# A helical minibinder against a DUF3997 protein

A proline sits in a loop of the target, next to a glutamine and alongside a stretch of β-strands studded with isoleucines. Loop and strands together form the site studied here, on a DUF3997 domain-containing protein from Chryseobacterium. Nothing is measured experimentally: all structures and binding effects are computational predictions.

Target sequence: MPTTKKLYLKILFSILLLSAFFSCDKKETVPVTGNRTSNEITFISMSHIGGTLGEYTIVKVTKDSVFAEKGATANKTHKEWASSINIDTWKRLISPINVNDLDDIKSSPSQQPVDGIDETFQIRTPAKSHIYVNSFADTVHYRQLQQFKEQLVLILPKEYQ

Starting binder, 63 residues: LDPELQRLLQEFARAYRQLRQRIIEEAKRTGGKVVSPEQLQQILARLDRKMKENLAALERALD

Folding the sequences together gives this model.
Amino acid sequence: MPTTKKLYLKILFSILLLSAFFSCDKKETVPVTGNRTSNEITFISMSHIGGTLGEYTIVKVTKDSVFAEKGATANKTHKEWASSINIDTWKRLISPINVNDLDDIKSSPSQQPVDGIDETFQIRTPAKSHIYVNSFADTVHYRQLQQFKEQLVLILPKEYQ
Amino acid sequence: LDPELQRLLQEFARAYRQLRQRIIEEAKRTGGKVVSPEQLQQILARLDRKMKENLAALERALD
Repeated sequence: MPTTKKLYLKILFSILLLSAFFSCDKKETVPVTGNRTSNEITFISMSHIGGTLGEYTIVKVTKDSVFAEKGATANKTHKEWASSINIDTWKRLISPINVNDLDDIKSSPSQQPVDGIDETFQIRTPAKSHIYVNSFADTVHYRQLQQFKEQLVLILPKEYQ
Repeated sequence: LDPELQRLLQEFARAYRQLRQRIIEEAKRTGGKVVSPEQLQQILARLDRKMKENLAALERALD
């Protein structure tokens, strides 16, 4: 079997080596075990931006770190904080979010022009970066994001909550 | 630049421009009697500054 052009794709799940022998028809069930790594959440950010003073709170989380910044542009205030987190904390933080819902969570319009505060999430997987604005109006899916926020509060200093 | 991030920034900028235009049209409709020309310039300058600052924060929030 010559090495063909890749895209040695996830499709190859189905065929390697057998070809000839790797039969595609009576193969064992290749479970979807390989799919988990390509769909795992790798990064989440949450921000609140707006208000009459140009306020911002930005939180970014990975499997081993958390970063936060907070300020108001009109007051020229700004502070930052960062810490490491362990994998158990990361797993707890992301546990409320079902990766199968990420394509279905809906946004609603920005309120920043009228001095509203927007809540924005970015949730990244290896396959895709998902960005949501003001998803509290999506009553079907928002509970996941709300539960993430509740877990995040447990690890943030009070002044970044 | 992430295409979804670029789309979002364009949507936000459009929302700011639409509000800006509504403020200008309202000032014209009232003939300057509710908002003076000087007040209009201050309102528009504040809106433009807010747009720049909030969009910059949004860019920092997103990777």

In the starting model, binder helix 1 lays F12, Y16 and L19 against the target loop carrying Q112 and P113. Helix 2 sets A57, L58, A61 and L62 on the strands, around target I49, I58 and I131. Each mutant is made from the best design so far and compared with it.

## The proline loop and neighbouring strands

Our model estimates that F12H boosts binding. In helix 1, the phenylalanine rests against target S110, Q112 and V133, whereas the histidine keeps only S110. The binder shifts, and its Y16 gains a hydrogen bond to target Q112, while its D63 loses contacts with target F43, K60 and Q122. A smaller, polar ring may suit this polar part of the loop. F12H is carried forward.

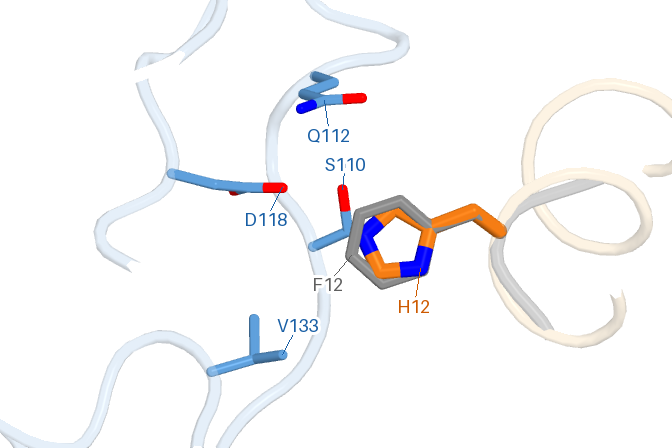
F12H near target S110, Q112, D118 and V133, with the old binder laid onto the new pose (old side chain gray, new one orange, target residues blue). Throughout, dashed lines are the polar contacts of just the one model drawn; a bond that most other predictions lack is treated as absent in the text.

The D48V and N54V mutant is one to drop, predicted to bind far worse. Binder position 48 has no lasting target contact in either form. Further along helix 2, N54 spans target I49 and Q112, but valine reaches only Q112. The binder moves and loses its hydrogen bonds from Y16 to target Q112 and from K50 to the target P113 backbone, despite new contacts elsewhere. A branched valine may fit poorly between strand and loop, though D48V could contribute.

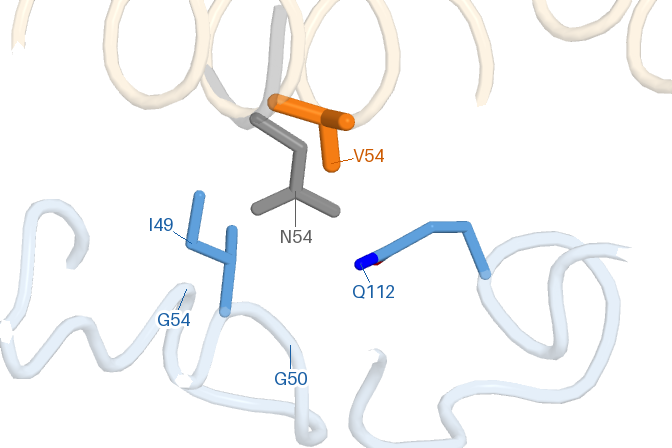
N54V with target I49, G50, G54 and Q112.

The binder is changed by E53S and A61V. What follows is a large predicted impairment of binding. Beforehand, binder E53 lies against target T73, and binder A61 sits on target I58 with its backbone hydrogen-bonded to target S45. The mutant cannot be placed reliably, so its contacts are unknown. Valine may be too bulky where helix 2 comes so close to the strands, but the two substitutions are not separated. Neither is kept.

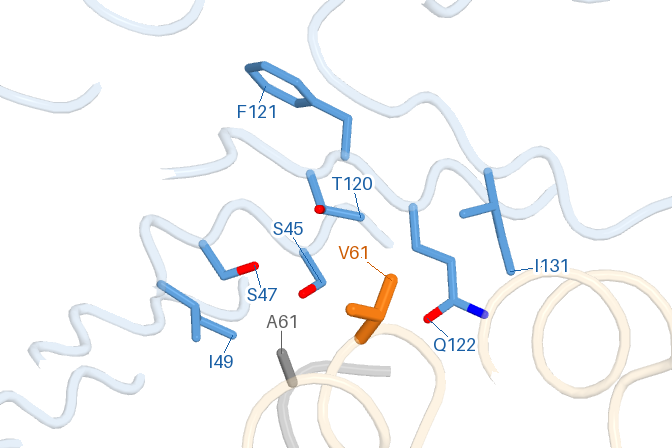
A61V laid onto the earlier pose, among target S45, S47, I49, T120, Q122 and I131.

## The binder's termini and first helix

Bottom line on D2A with M51F: much poorer predicted binding. Binder D2, in the N-terminal loop, only grazes target Q122 and S129, and alanine makes no stable contact. Neither does binder position 51, before or after. Yet the pose changes, taking binder H12 off target S110 and binder Y16 off target Q112. The substituted residues' own contacts do not explain so large a loss, and the pair is discarded.

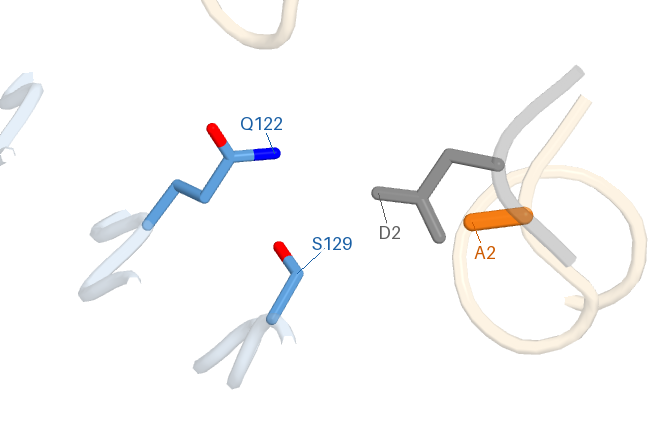
D2A with target Q122 and S129.

In the L1S and Y16F mutant, modelled binding is weaker than in the best design so far. Binder residue 1 stays free of the target. Phenylalanine at 16 still leans on target Q112 and P113, but lacks tyrosine's hydroxyl and loses the hydrogen bond to Q112. The binder also shifts, and its E4 leaves target I131. The missing hydroxyl is a plausible cause, although L1S cannot be excluded. Both are set aside.

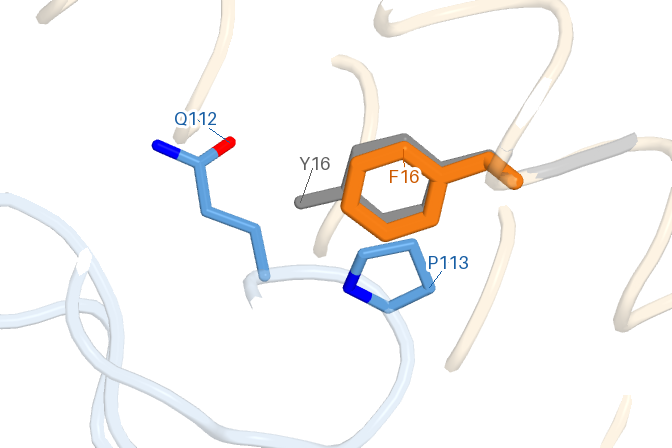
Y16F beside target Q112 and P113, with the old binder laid onto the new pose.

Our model estimates that A15L leaves binding about unchanged. This helix 1 alanine just brushes target P113, while the longer leucine reaches target S110. Binder D2 gains a salt bridge to target R124 and binder D63 gains contacts, but the hydrogen bond from binder Y16 to target Q112 disappears, and binder L62 leaves target T120. The gains and losses may cancel. A15 stays.

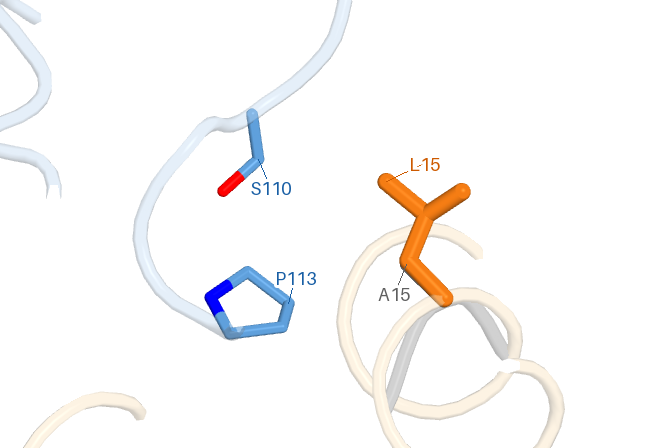
A15L with target S110 and P113.

The L19Q and D63Q mutant is a keeper, predicted to bind better. Glutamine at 19 covers target P113 as leucine does, while offering a polar tip to solvent. At the binder's C-terminus, a glancing contact with target K60 and R124 gives way to a backbone hydrogen bond with R124. Binder L47 also settles against target P113, as binder K50 loses its hydrogen bond there. Either substitution could supply the benefit, and both are carried forward.

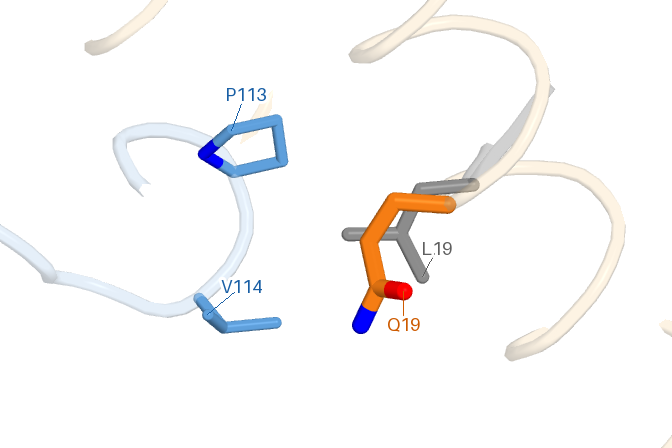
L19Q with target P113 and V114.

## The face of the strands

The binder is changed by A57S and R60F, and computed binding falls sharply. Serine at 57 keeps the alanine's contact with target I49. Phenylalanine at 60 retains the backbone hydrogen bond to target K60 and touches target S14 and E69, but cannot replace the arginine's salt bridge to E69. New contacts with target V114 and T73 do not compensate. Losing the charge pair may be costly, as may placing a hydroxyl against an isoleucine. Neither substitution is kept.

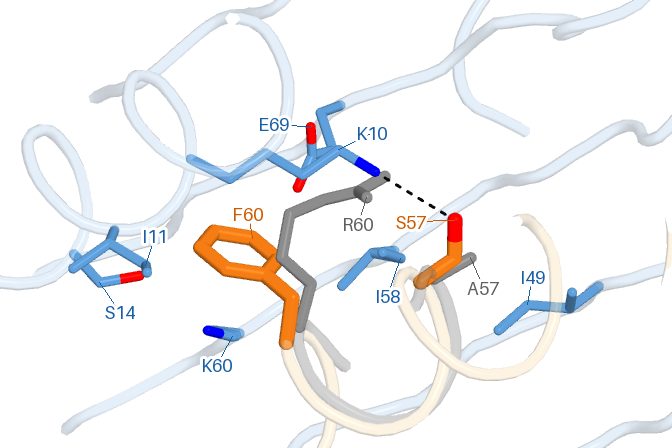
R60F and A57S with target S14, I49, I58, K60 and E69.

Bottom line on L5Q with L8V: improved predicted binding. Early in helix 1, L5 scarcely reaches target I131, whereas glutamine lies against it and hydrogen-bonds to target Q122. The shorter valine at 8 trades target V133 for I131. Binder H12 now meets target V133, and binder L62 adds a backbone hydrogen bond to target Q122. Together the substitutions appear to seat this end of the binder more snugly, and both are carried forward.

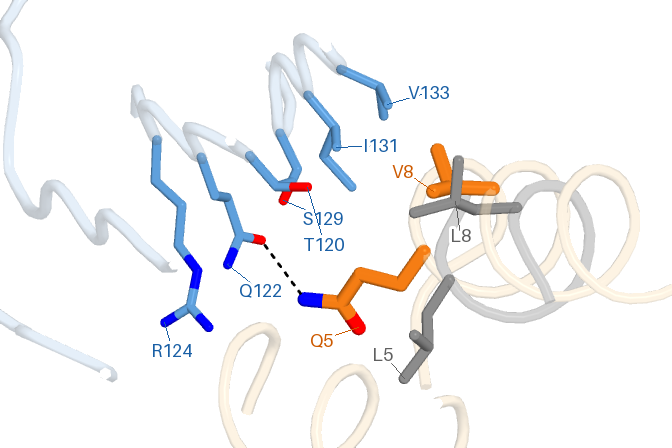
L5Q and L8V with target T120, Q122, R124, S129, I131 and V133.

In the L62F mutant, predicted binding is about as strong as in the best design so far. At the end of helix 2, both side chains rest on target Q122 and I131, with backbone hydrogen bonds to target Q122 and R124. Binder Q63 loses its own bond to R124. There seems to be room for a ring but no reward for it, so L62 stays.

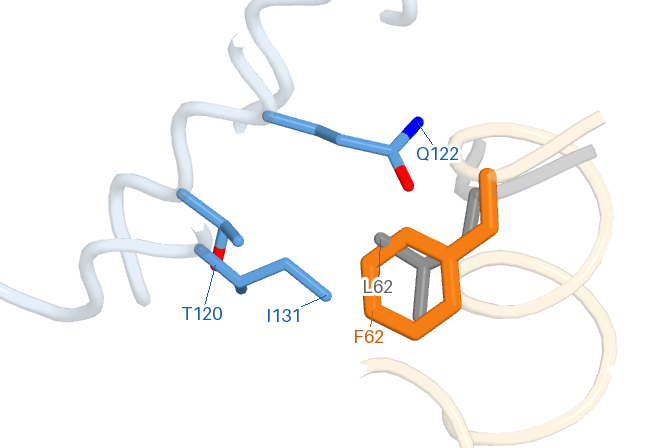
L62F with target T120, Q122 and I131.

Our model estimates that A61D with L62Q greatly diminishes binding. The original residues cover target I58 and I131, and the mutant has no dependable pose from which to read new contacts. Burying a carboxylate and an amide against these isoleucines would probably cost them their water without supplying good partners. Their separate shares are unknown, and both are discarded.

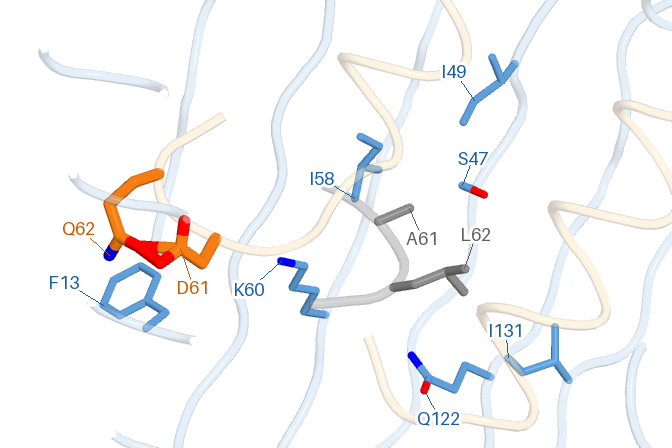
A61D and L62Q laid onto the earlier pose, near target S47, I49, I58, K60, Q122 and I131.

## Helix 1 across loop and strand

The H12W and K52E mutant is one to drop, expected to bind far worse. In the best design so far, binder H12 touches target S110 and V133 and hydrogen-bonds to target D118. Tryptophan exchanges all of this for contact with target Q112, and the binder shifts so that its Y16 and L47 leave target P113. Binder position 52 goes from no stable contact to skimming target I11. The large indole may pry the binder from the loop, though the charge reversal at 52 could also matter.

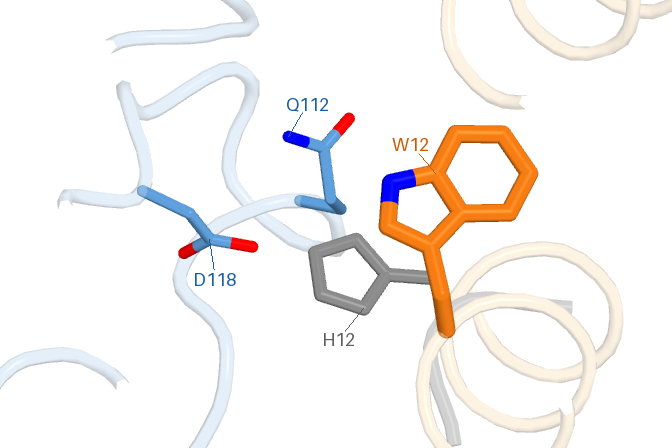
H12W near target Q112 and D118, with the old binder laid onto the new pose.

The binder is changed by E4L, with essentially no net effect on predicted binding. Leucine keeps the glutamate's contacts with target S129 and I131 and adds target H130. However, binder D2 loses its hydrogen bond to target S129, and binder Q5 lets go of target Q122 and I131. The extra packing seems to be offset by the neighbours' losses. E4 stays.

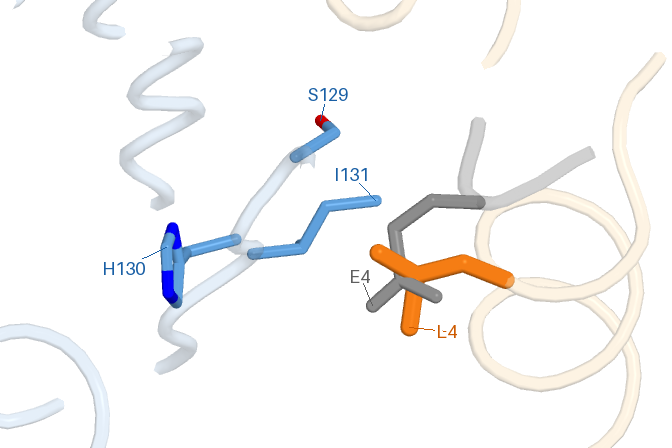
E4L with target S129, H130 and I131.

Bottom line on V8N: computed binding is about the same. Asparagine, similar in size to valine, still meets target I131. The pose moves and binder H12 comes away from target S110 and V133, which suggests that those particular contacts are dispensable here. V8 stays.

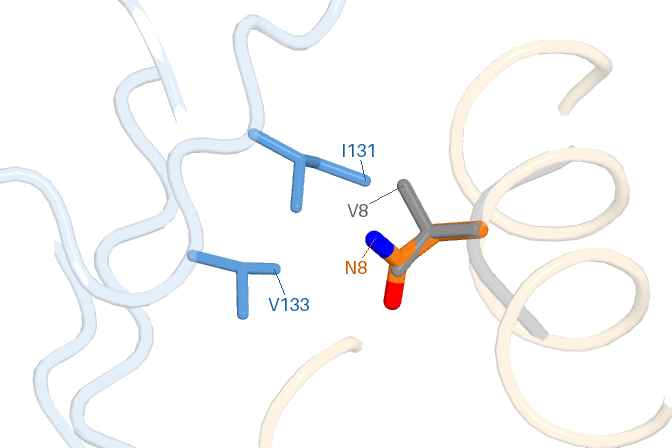
V8N near target I131 and V133, with the old binder laid onto the new pose.

## Helix 2 and the rim of the site

In the A61S and L62F mutant, modelled binding roughly matches the best design so far. Serine preserves the alanine's contact with target I58 and its backbone hydrogen bond to target S45. Phenylalanine behaves as it does alone, and binder Q63 again loses its bond to target R124. Tolerance of serine fits the idea that position 61 needs a small side chain, even a mildly polar one. Neither substitution is adopted.

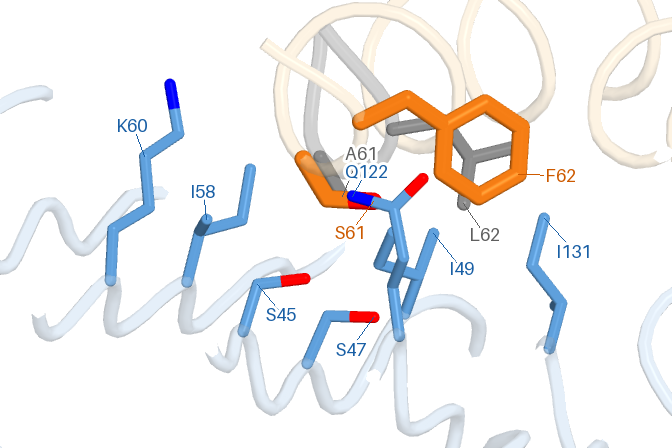
A61S and L62F with target S45, S47, I49, I58, K60, Q122 and I131.

Our model estimates that K50R makes little difference to binding. This helix 2 lysine lies against target T52 and hydrogen-bonds to the backbone of target G51 and T52. Arginine keeps only the bond to T52. Either long, positive donor appears adequate beside this glycine-rich loop, and K50 stays.

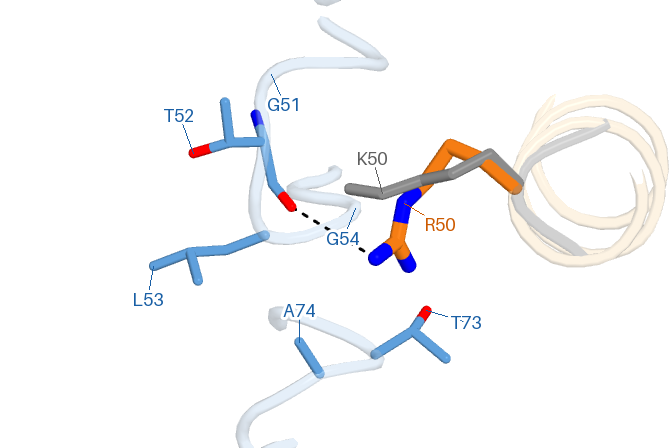
K50R near target G51, T52, L53, G54 and T73, with the old binder laid onto the new pose.

The D2S mutant shows no real gain or loss in predicted binding. The aspartate's hydrogen bond to target S129 dwindles to a faint touch with serine, and binder K50 loses its contacts with target G51 and T52. These peripheral bonds probably contribute little, since water can replace them. D2 stays.

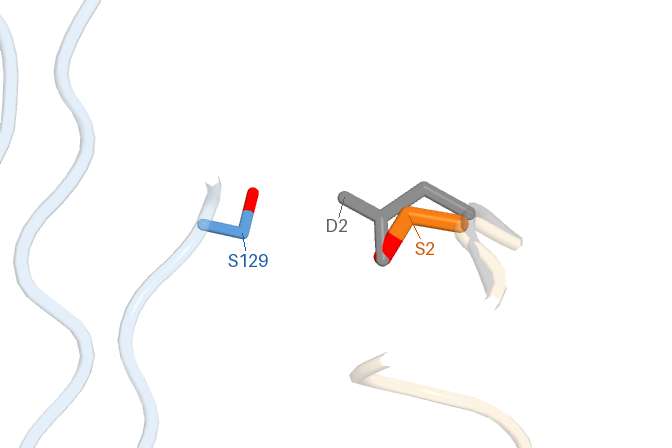
D2S with target S129.

## The whole interface

The best design overall carries L5Q, L8V, F12H, L19Q and D63Q. It is predicted to bind far better than the start, and its interface is modelled with confidence.

Final sequence: LDPEQQRVLQEHARAYRQQRQRIIEEAKRTGGKVVSPEQLQQILARLDRKMKENLAALERALQ

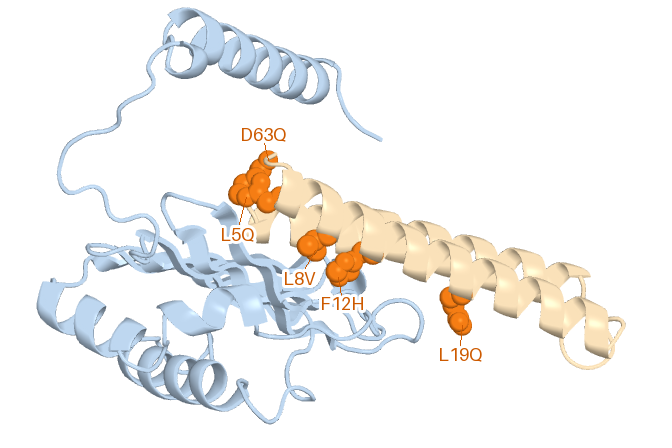
The final complex, with the target pale blue, the binder pale orange and the side chains that differ from the start shown as orange spheres.

On the target's strands, the predictions favor a close-fitting, mostly nonpolar helix 2. Binder A57 and L58 cover target I49, a small alanine or serine at 61 meets target I58, and leucine or phenylalanine at 62 meets target I131. Around them, the binder's N54 links strand to loop, its R60 pairs with target E69, and its Q5 bonds to target Q122 beside a compact residue at 8.

At the proline loop, the predictions favor side chains that combine packing with polarity: histidine at binder position 12, tyrosine at 16 and glutamine at 19, with binder L47 against target P113. Binder positions 2, 4, 15 and 50 each tolerate a single substitution without gain.

The choices to avoid are inferred from paired substitutions and so are less certain. They are a very large ring at 12, loss of the hydroxyl at 16, valine at 54, loss of the positive charge at 60, a branched or charged residue at 61, and a polar one at 62.